Biochemist: The target is human spectrin beta chain, non-erythrocytic 5 (SPTBN5): TPTMEGSLEFKQHLLPGGRQPSSSSWDSCRGNLQGSSLSLFLDERMAAEKVASIALLDLTGARCERLRGRHGRKHTFSLRLTSGAEILFAAPSEEQAESWWRALGSTAA

The starting nanobody is: DVQLVESGGGLVQPGGSLRLSCAASGRTFSSYAVGWFRQAPGKEREFIGAISWRGGSTYYAVSEKGRFTISRDNSKNTLYLQMNSLRPEDTAVYYCAAKSGFPFELPTEYDYWGQGTLVTVSS

Backbone model:
């Protein structure tokens, strides 16, 4: 069973190596956290079938921070991977953002 | 798996424009980040740019000077590269490629590649 799952918006803030992308905007997904891995799916159907995930993120060594409404969204947190990549996430509510932050933080440590 | 086929290459004069297409078949195209690379004779494969699943994020090579635009149309399973103000040094075989995960510049992260389409810029 997943540790956490739900709807998220996400945005690539930094690329591997810490460089900024040429442009970036928010996109939507369904997140699924199991073990030390966070899977992102295009929508709920694909998440339920566990087919064609758009990303599989290894959280080992990652850092997760609450952003409290930066970057044009209210309920945000960031995930910095050991590669230097940074992905911003926004949850539908503050309660869900907090839940994601706690779950990701405990997994990343 | 996804299969990729580039088209639209050819001979064009300096200063001209060309639009390359990359048709995808097989598994759901919209679940891949996709990118364009090129390789001139005697040179290493060069990253041009990449675009996320629904086009929300684009990433162009640091050296890119705004002459090229990447776009995708998921309803047609097609990736595009619009090239303007072409120069002889743009002569190369152009490749499209697809990967799981976020767009990125390293060719080794791309699992699926097209065969390439030749662009020759010459008078």
């Amino acid at each position: 069973t997943p540790t956490m799952e739900g709807s998220l918006e996400f945005k690539q803030h930094l690329l591997p190596g810490g460089r900024q992308p040429s442009s970036s905007s928010w996109d939507s997904c369904r997140g699924n956290l199991q073990g030390s891995s966070l899977s992102l799916f295009l929508d709920e159907r694909m998440a339920a079938e566990k087919v064609a995930s758009i990303a599989l993120l290894d959280l080992t060594g990652a850092r997760c921070e609450r952003l409290r409404g930066r970057h044009g969204r209210k309920h945000t947190f960031s995930l910095r991977l050991t590669s230097g990549a940074e992905i911003l996430f926004a949850a539908p509510s503050e309660e869900q953002a907090e839940s994601w932050w706690r779950a990701l933080g405990s997994t990343a440590a | 798996d996804v299969q990729l086929v580039e088209s639209g290459g050819g001979l064009v004069q300096p200063g001209g424009s060309l639009r390359l297409s990359c048709a995808a078949s097989g598994r759901t195209f919209s679940s891949y980040a996709v990118g364009w690379f090129r390789q001139a004779p005697g040179k290493e494969r060069e990253f041009i740019g990449a675009i996320s699943w629904r086009g929300g994020s684009t990433y162009y090579a640091v050296s890119e000077k705004g002459r090229f635009t990447i776009s995708r149309d998921n309803s047609k399973n097609t990736l595009y590269l619009q090239m303007n103000s072409l120069r002889p040094e743009d002569t190369a075989v152009y490749y499209c490629a697809a990967k799981s995960g976020f767009p990125f510049e390293l060719p080794t992260e791309y699992d699926y590649w097209g065969q390439g389409t030749l662009v020759t810029v010459s008078s």

Structural biologist: Every structure and binding outcome here comes from computation rather than measurement.

Biochemist: With each chain numbered sequentially, the first trial is S52A/P103T. Binder S52 has no steady contact, and P103 grazes target Q12 and L15. Should I prioritize this variant?

Structural biologist: No, predicted binding probably falls, so the starting design stays. No reliable binding pose emerges to explain why.

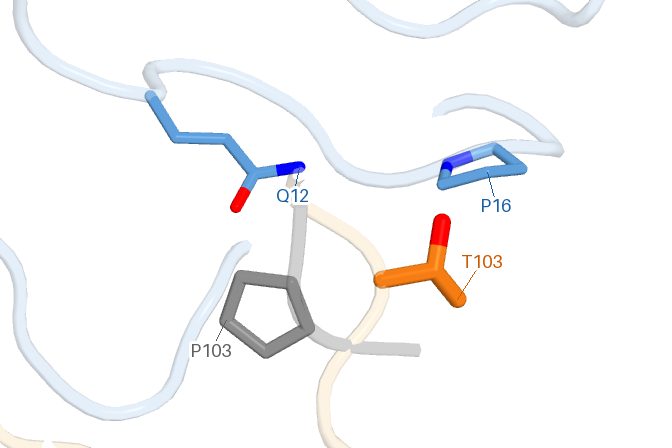
P103T near target Q12 and P16, with the old side chain gray, the new one orange and target residues blue. Here and below, any dashes link polar atoms that lie close in one sampled model; the text follows the consensus of the predictions, so the two can differ.

Biochemist: Binder Y59 rests against target L15, and G101 makes a backbone-to-backbone hydrogen bond with target I54. Verdict on Y59I/G101I?

Structural biologist: Strongly detrimental in the prediction, so we drop it. The binder has no dependable placement. A branched side chain at 101 might obstruct the backbone pairing, though losing the tyrosine could also matter.

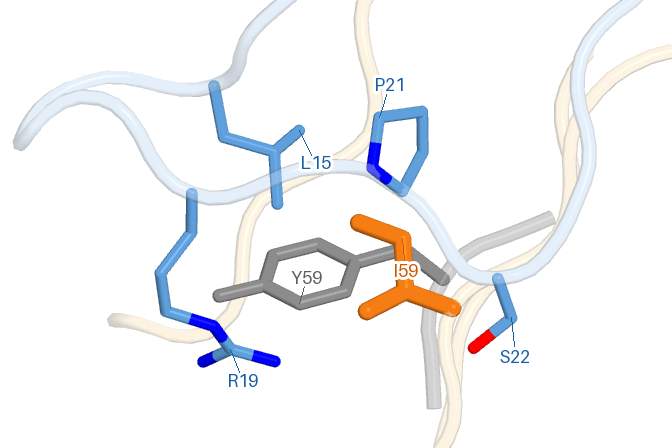
Y59I with target L15, R19, P21 and S22.

Biochemist: Binder R27 brushes target A52, while F102 sits among target F10, Q12, A55, L57 and I87. If built, would R27Y/F102N beat the best design so far?

Structural biologist: Probably not; it is predicted to fall short. The pose is uncertain, but small, polar asparagine seems a poor substitute for a ring in that largely hydrophobic patch. R27Y may contribute too.

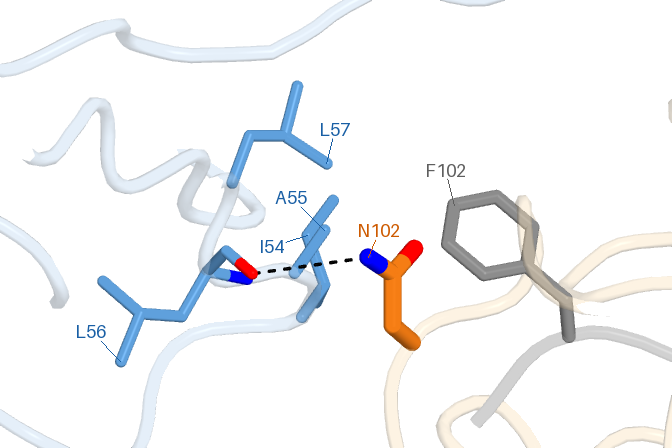
F102N with target I54, A55, L56 and L57, the old binder laid onto the new pose.

Biochemist: Binder P103 skims target Q12 and L15, and F104 lies against target P16. Is binding gained or reduced with P103A/F104W?

Structural biologist: Reduced, by prediction, so neither replacement is kept. Without a trustworthy pose, the contacts offer no explanation.

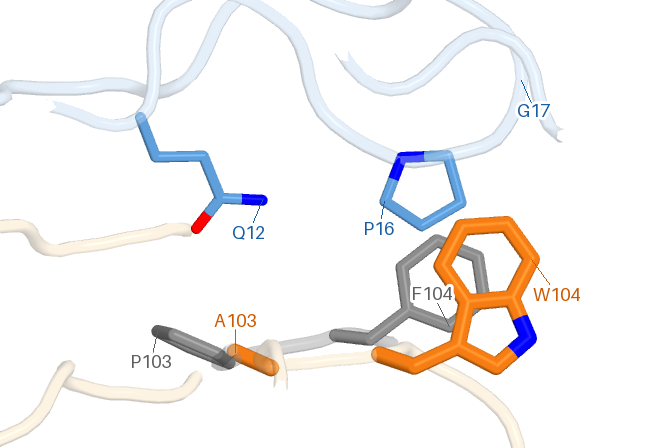
P103A/F104W with target Q12, P16 and G17.

Biochemist: Say we engineer S52M/P103T/F104W, replacing that same pair plus S52, which lacks a steady contact. Gain, loss or no real change?

Structural biologist: No real change is predicted, and we keep the starting design. W104 lies against target P16, T103 grazes that area, and M52 brushes target F10 and I54. Binder R27 gains a salt bridge to target E49, but W53 loses its hold on target F10 and I54, so gains and losses may cancel.

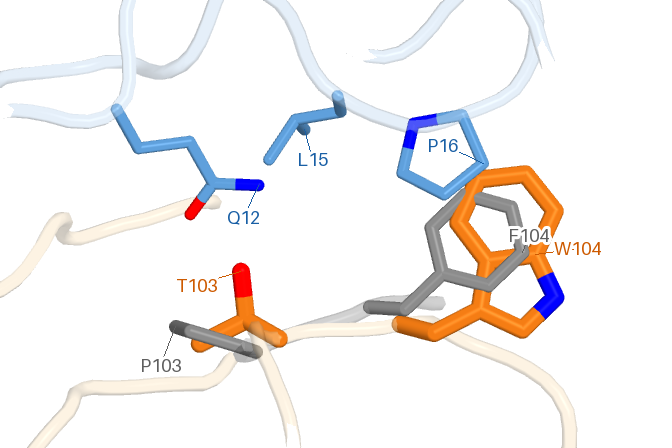
P103T/F104W with target Q12, L15 and P16.

Biochemist: Does P103T/F104W alone, replacing the pair beside target Q12, L15 and P16, lose or gain affinity?

Structural biologist: It gains predicted affinity and becomes the best design so far. W104 packs against target Q12 and hydrogen-bonds to it, which phenylalanine's side chain cannot do. T103 grazes target P16, and F102 reaches target L40. Comparison with the previous two trials favors threonine over alanine at 103, and serine over methionine at 52.

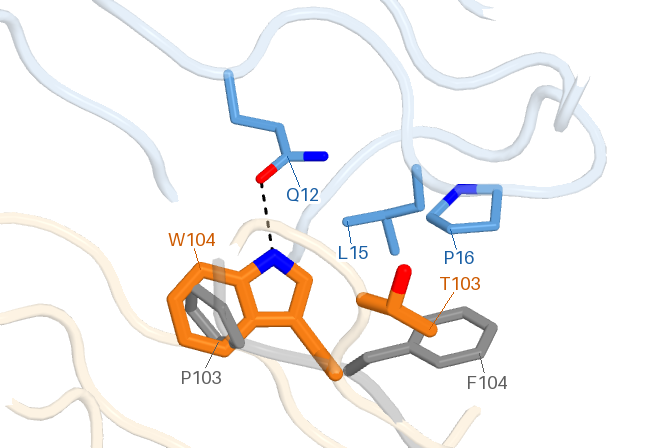
P103T/F104W with target Q12, L15 and P16.

Biochemist: Binder V34 in CDR1 and A50 in CDR2 make no steady target contact. Should I prioritize V34M/A50G?

Structural biologist: Yes, predicted binding rises greatly, and both carry forward. Neither new residue makes steady contact either, so the contacts don't explain it. The pair may change how the binding loops are supported.

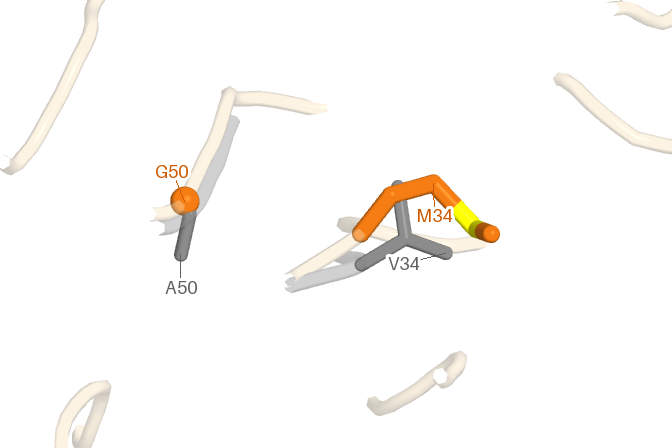
V34M/A50G, with no target residue close enough to draw.

Biochemist: Binder G50 has no steady partner, and T103 now rests on target P16. Verdict on G50A/T103V?

Structural biologist: Highly detrimental, as modelled, so G50 and T103 stay. V103 leaves target P16 and only skims Q12 and L15, while A50 makes no steady contact. Binder Y59 and V62 lose packing against target P21 and R19. Either replacement might shift how the binder sits.

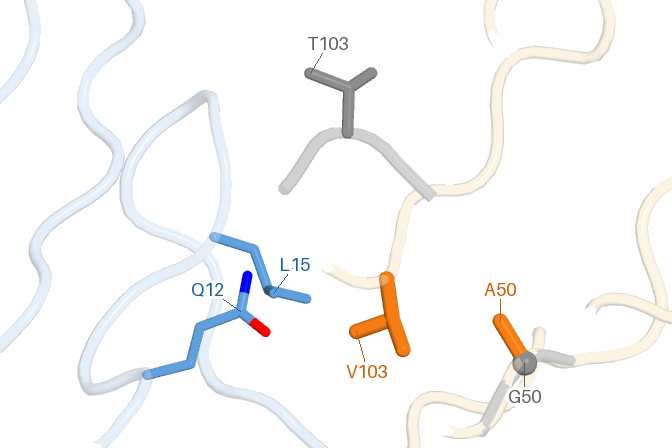
G50A/T103V with target Q12 and L15, the old binder laid onto the new pose.

Biochemist: Binder S30 grazes target L42, S100 and T103 lean on target I54 and P16, and E64 and T108 lack steady contacts. Would S30R/E64V/S100T/T103S/T108S beat the best design so far?

Structural biologist: Probably not; they are predicted to be even, so none is adopted. R30 packs against target L42 and forms a salt bridge with D43, though near the target's like-charged R45. T100 keeps the I54 contact. S103 loosens from target P16 and binder E105 loses its salt bridge to target R19, perhaps offsetting the gains.

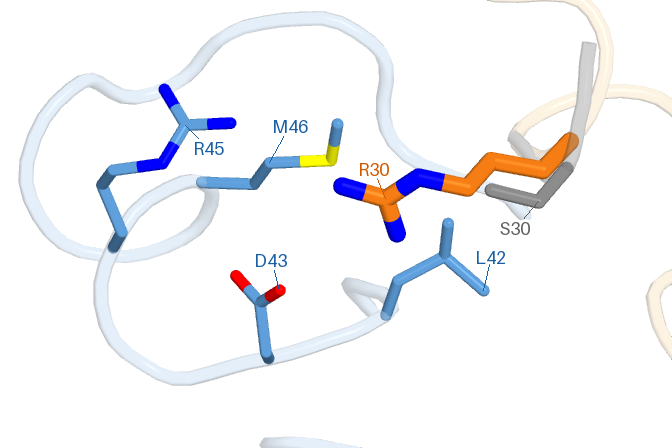
S30R with target L42, D43, R45 and M46.

Biochemist: Binder S52 still has no steady partner, and S100 lies against target I54. Is binding gained or reduced with S52T/S100T?

Structural biologist: Slightly reduced in the prediction, so both serines stay. Each threonine adds a methyl group, but the contacts are unchanged and don't explain the dip.

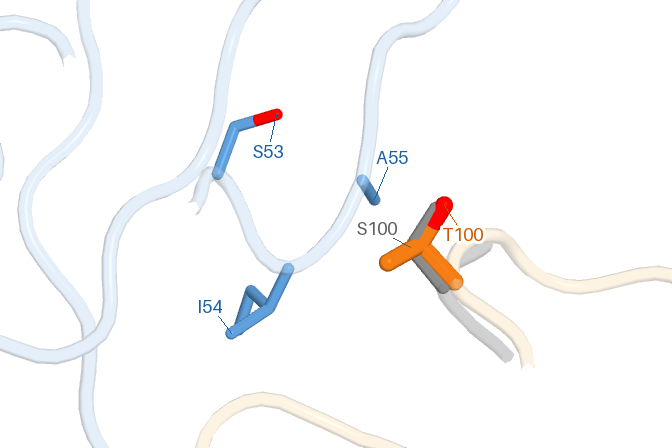
S100T with target S53, I54 and A55.

Biochemist: Say we engineer just S100V, at that same contact with target I54. Gain, loss or no real change?

Structural biologist: A large predicted loss, so it is discarded. Valine still meets I54, but binder F102 loses its backbone hydrogen bond to target Q12, and T103 loses its packing against target P16. Similarly shaped threonine is much better tolerated, suggesting that a hydroxyl at 100 helps hold CDR3 in shape.

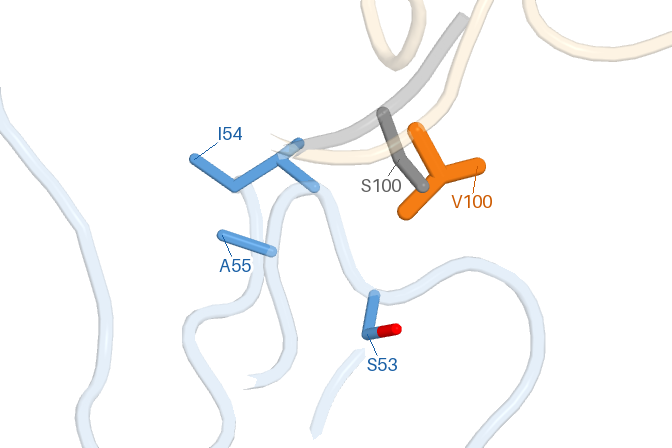
S100V with target S53, I54 and A55.

Biochemist: Binder S57 rests on target S24 and hydrogen-bonds to the S25 backbone. Binder S30 brushes target L42, while S100 and T103 meet target I54 and P16. Does S30R/S57T/S100T/T103N lose or gain affinity?

Structural biologist: It gains computed affinity and becomes the best design so far. T57 packs against target P21 and hydrogen-bonds to S24, while binder G56 regains backbone pairing with target S25. R30 again engages target L42 and D43, near R45, and T100 and N103 preserve their predecessors' packing. Threonine's methyl and hydroxyl may suit the target's proline and serines, but no single replacement can take the credit.

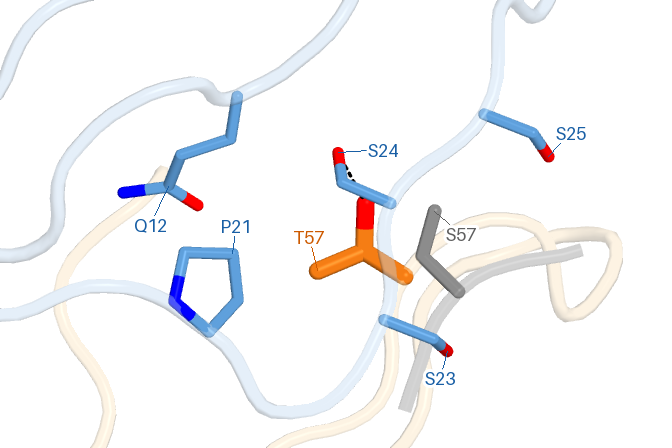
S57T with target Q12, P21, S23, S24 and S25.

Biochemist: Binder R27 now has no steady contact, and N103 sits against target P16. Should I prioritize R27F/N103T?

Structural biologist: No, predicted binding falls slightly, so we leave it. F27 finds no steady partner, T103 keeps the P16 contact, and binder S31 gains a hydrogen bond to the backbone of target A52. None of that explains the decline.

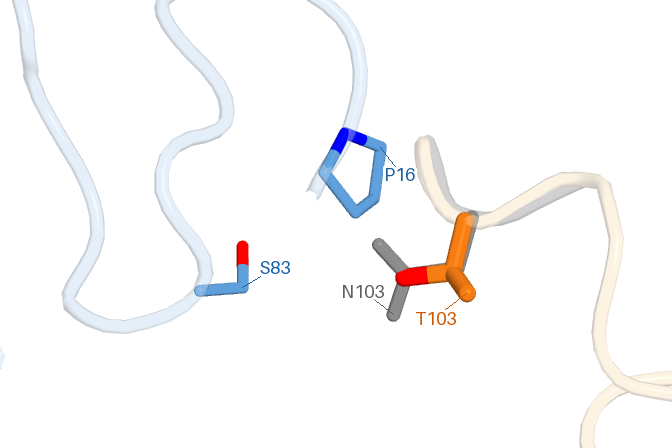
N103T with target P16 and S83.

Biochemist: Binder T28 lies against target M46, next to the unengaged binder R27. Verdict on R27F/T28I?

Structural biologist: Neutral, by prediction, and not carried forward. I28 also lies against M46, and F27 stays unengaged. Binder R30 is no longer close to target R45, without evident benefit. The methionine seems to accept either branched side chain.

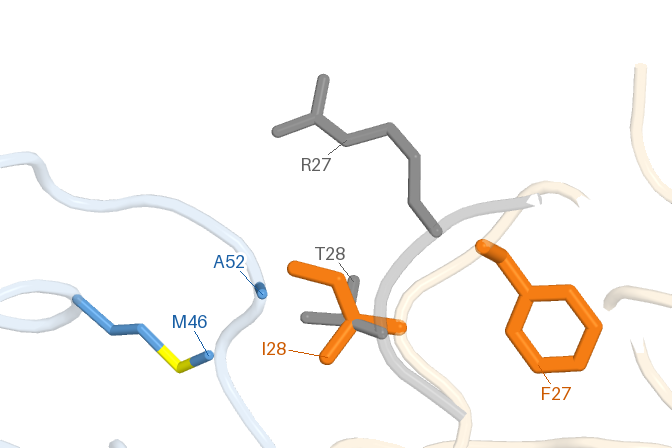
R27F/T28I with target M46 and A52.

Biochemist: Starting again from the unengaged R27, and N103 against target P16, would R27F/N103S beat the best design so far?

Structural biologist: Probably not; their predicted binding is about even, so nothing changes. S103 only grazes P16, and F27 has no steady contact. Binder R30 gains packing against target M46 and S31 hydrogen-bonds to the backbone of target A52, possibly compensating.

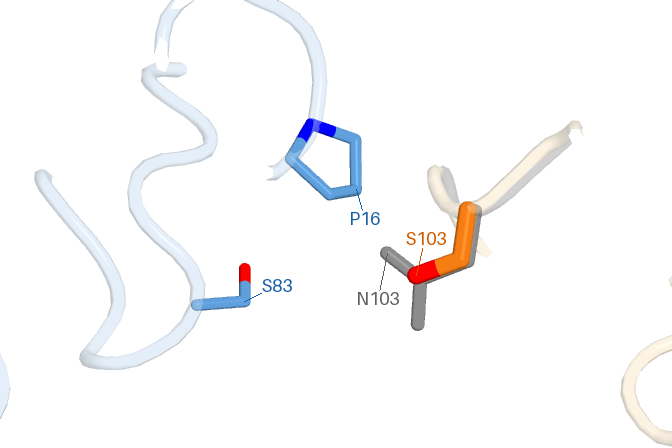
N103S with target P16 and S83.

Biochemist: Which design is best overall?

Structural biologist: The one carrying S30R/V34M/A50G/S57T/S100T/P103N/F104W. Its interface is confidently modelled, and it is predicted to bind far better than the start. Its sequence is: DVQLVESGGGLVQPGGSLRLSCAASGRTFRSYAMGWFRQAPGKEREFIGGISWRGGTTYYAVSEKGRFTISRDNSKNTLYLQMNSLRPEDTAVYYCAAKTGFNWELPTEYDYWGQGTLVTVSS

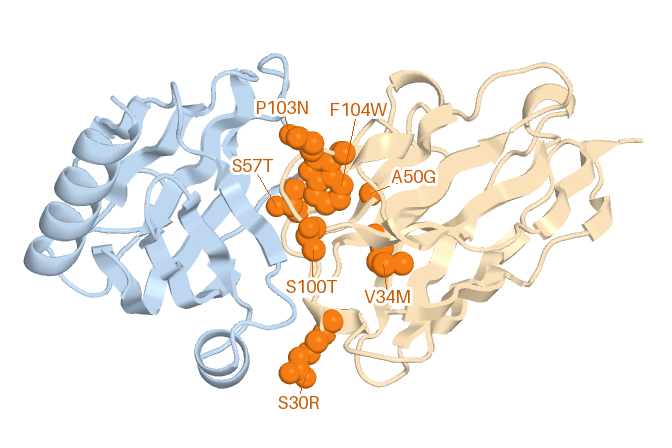
The whole final complex, with the target pale blue, the binder pale orange and side chains that differ from the start as orange spheres.

Biochemist: What does this target want from a binder?

Structural biologist: The predictions favor aromatic rings on its hydrophobic surface: binder W53 against target F10 and I54, F102 among target F10, L40, A55, L57 and I87, and Y59 against target L15. Backbone pairing joins binder G56 and T58 to the target's S22 to S25 stretch, and binder G101 to target I54. Binder R30, R54 and E105 supply opposite charges for target D43, D27 and R19, respectively.

They also favor a small hydroxyl-bearing side chain at binder positions 57 and 100, and a small polar residue at 103 together with tryptophan at 104, which hydrogen-bonds to target Q12. M34 and G50 are favored as a pair despite lacking steady target contacts.

They argue against valine at 100 and give no reason to replace S52. On the weaker evidence of combined replacements, they also disfavor alanine or valine at 103, bulk at 101, and removing the ring at 59 or 102.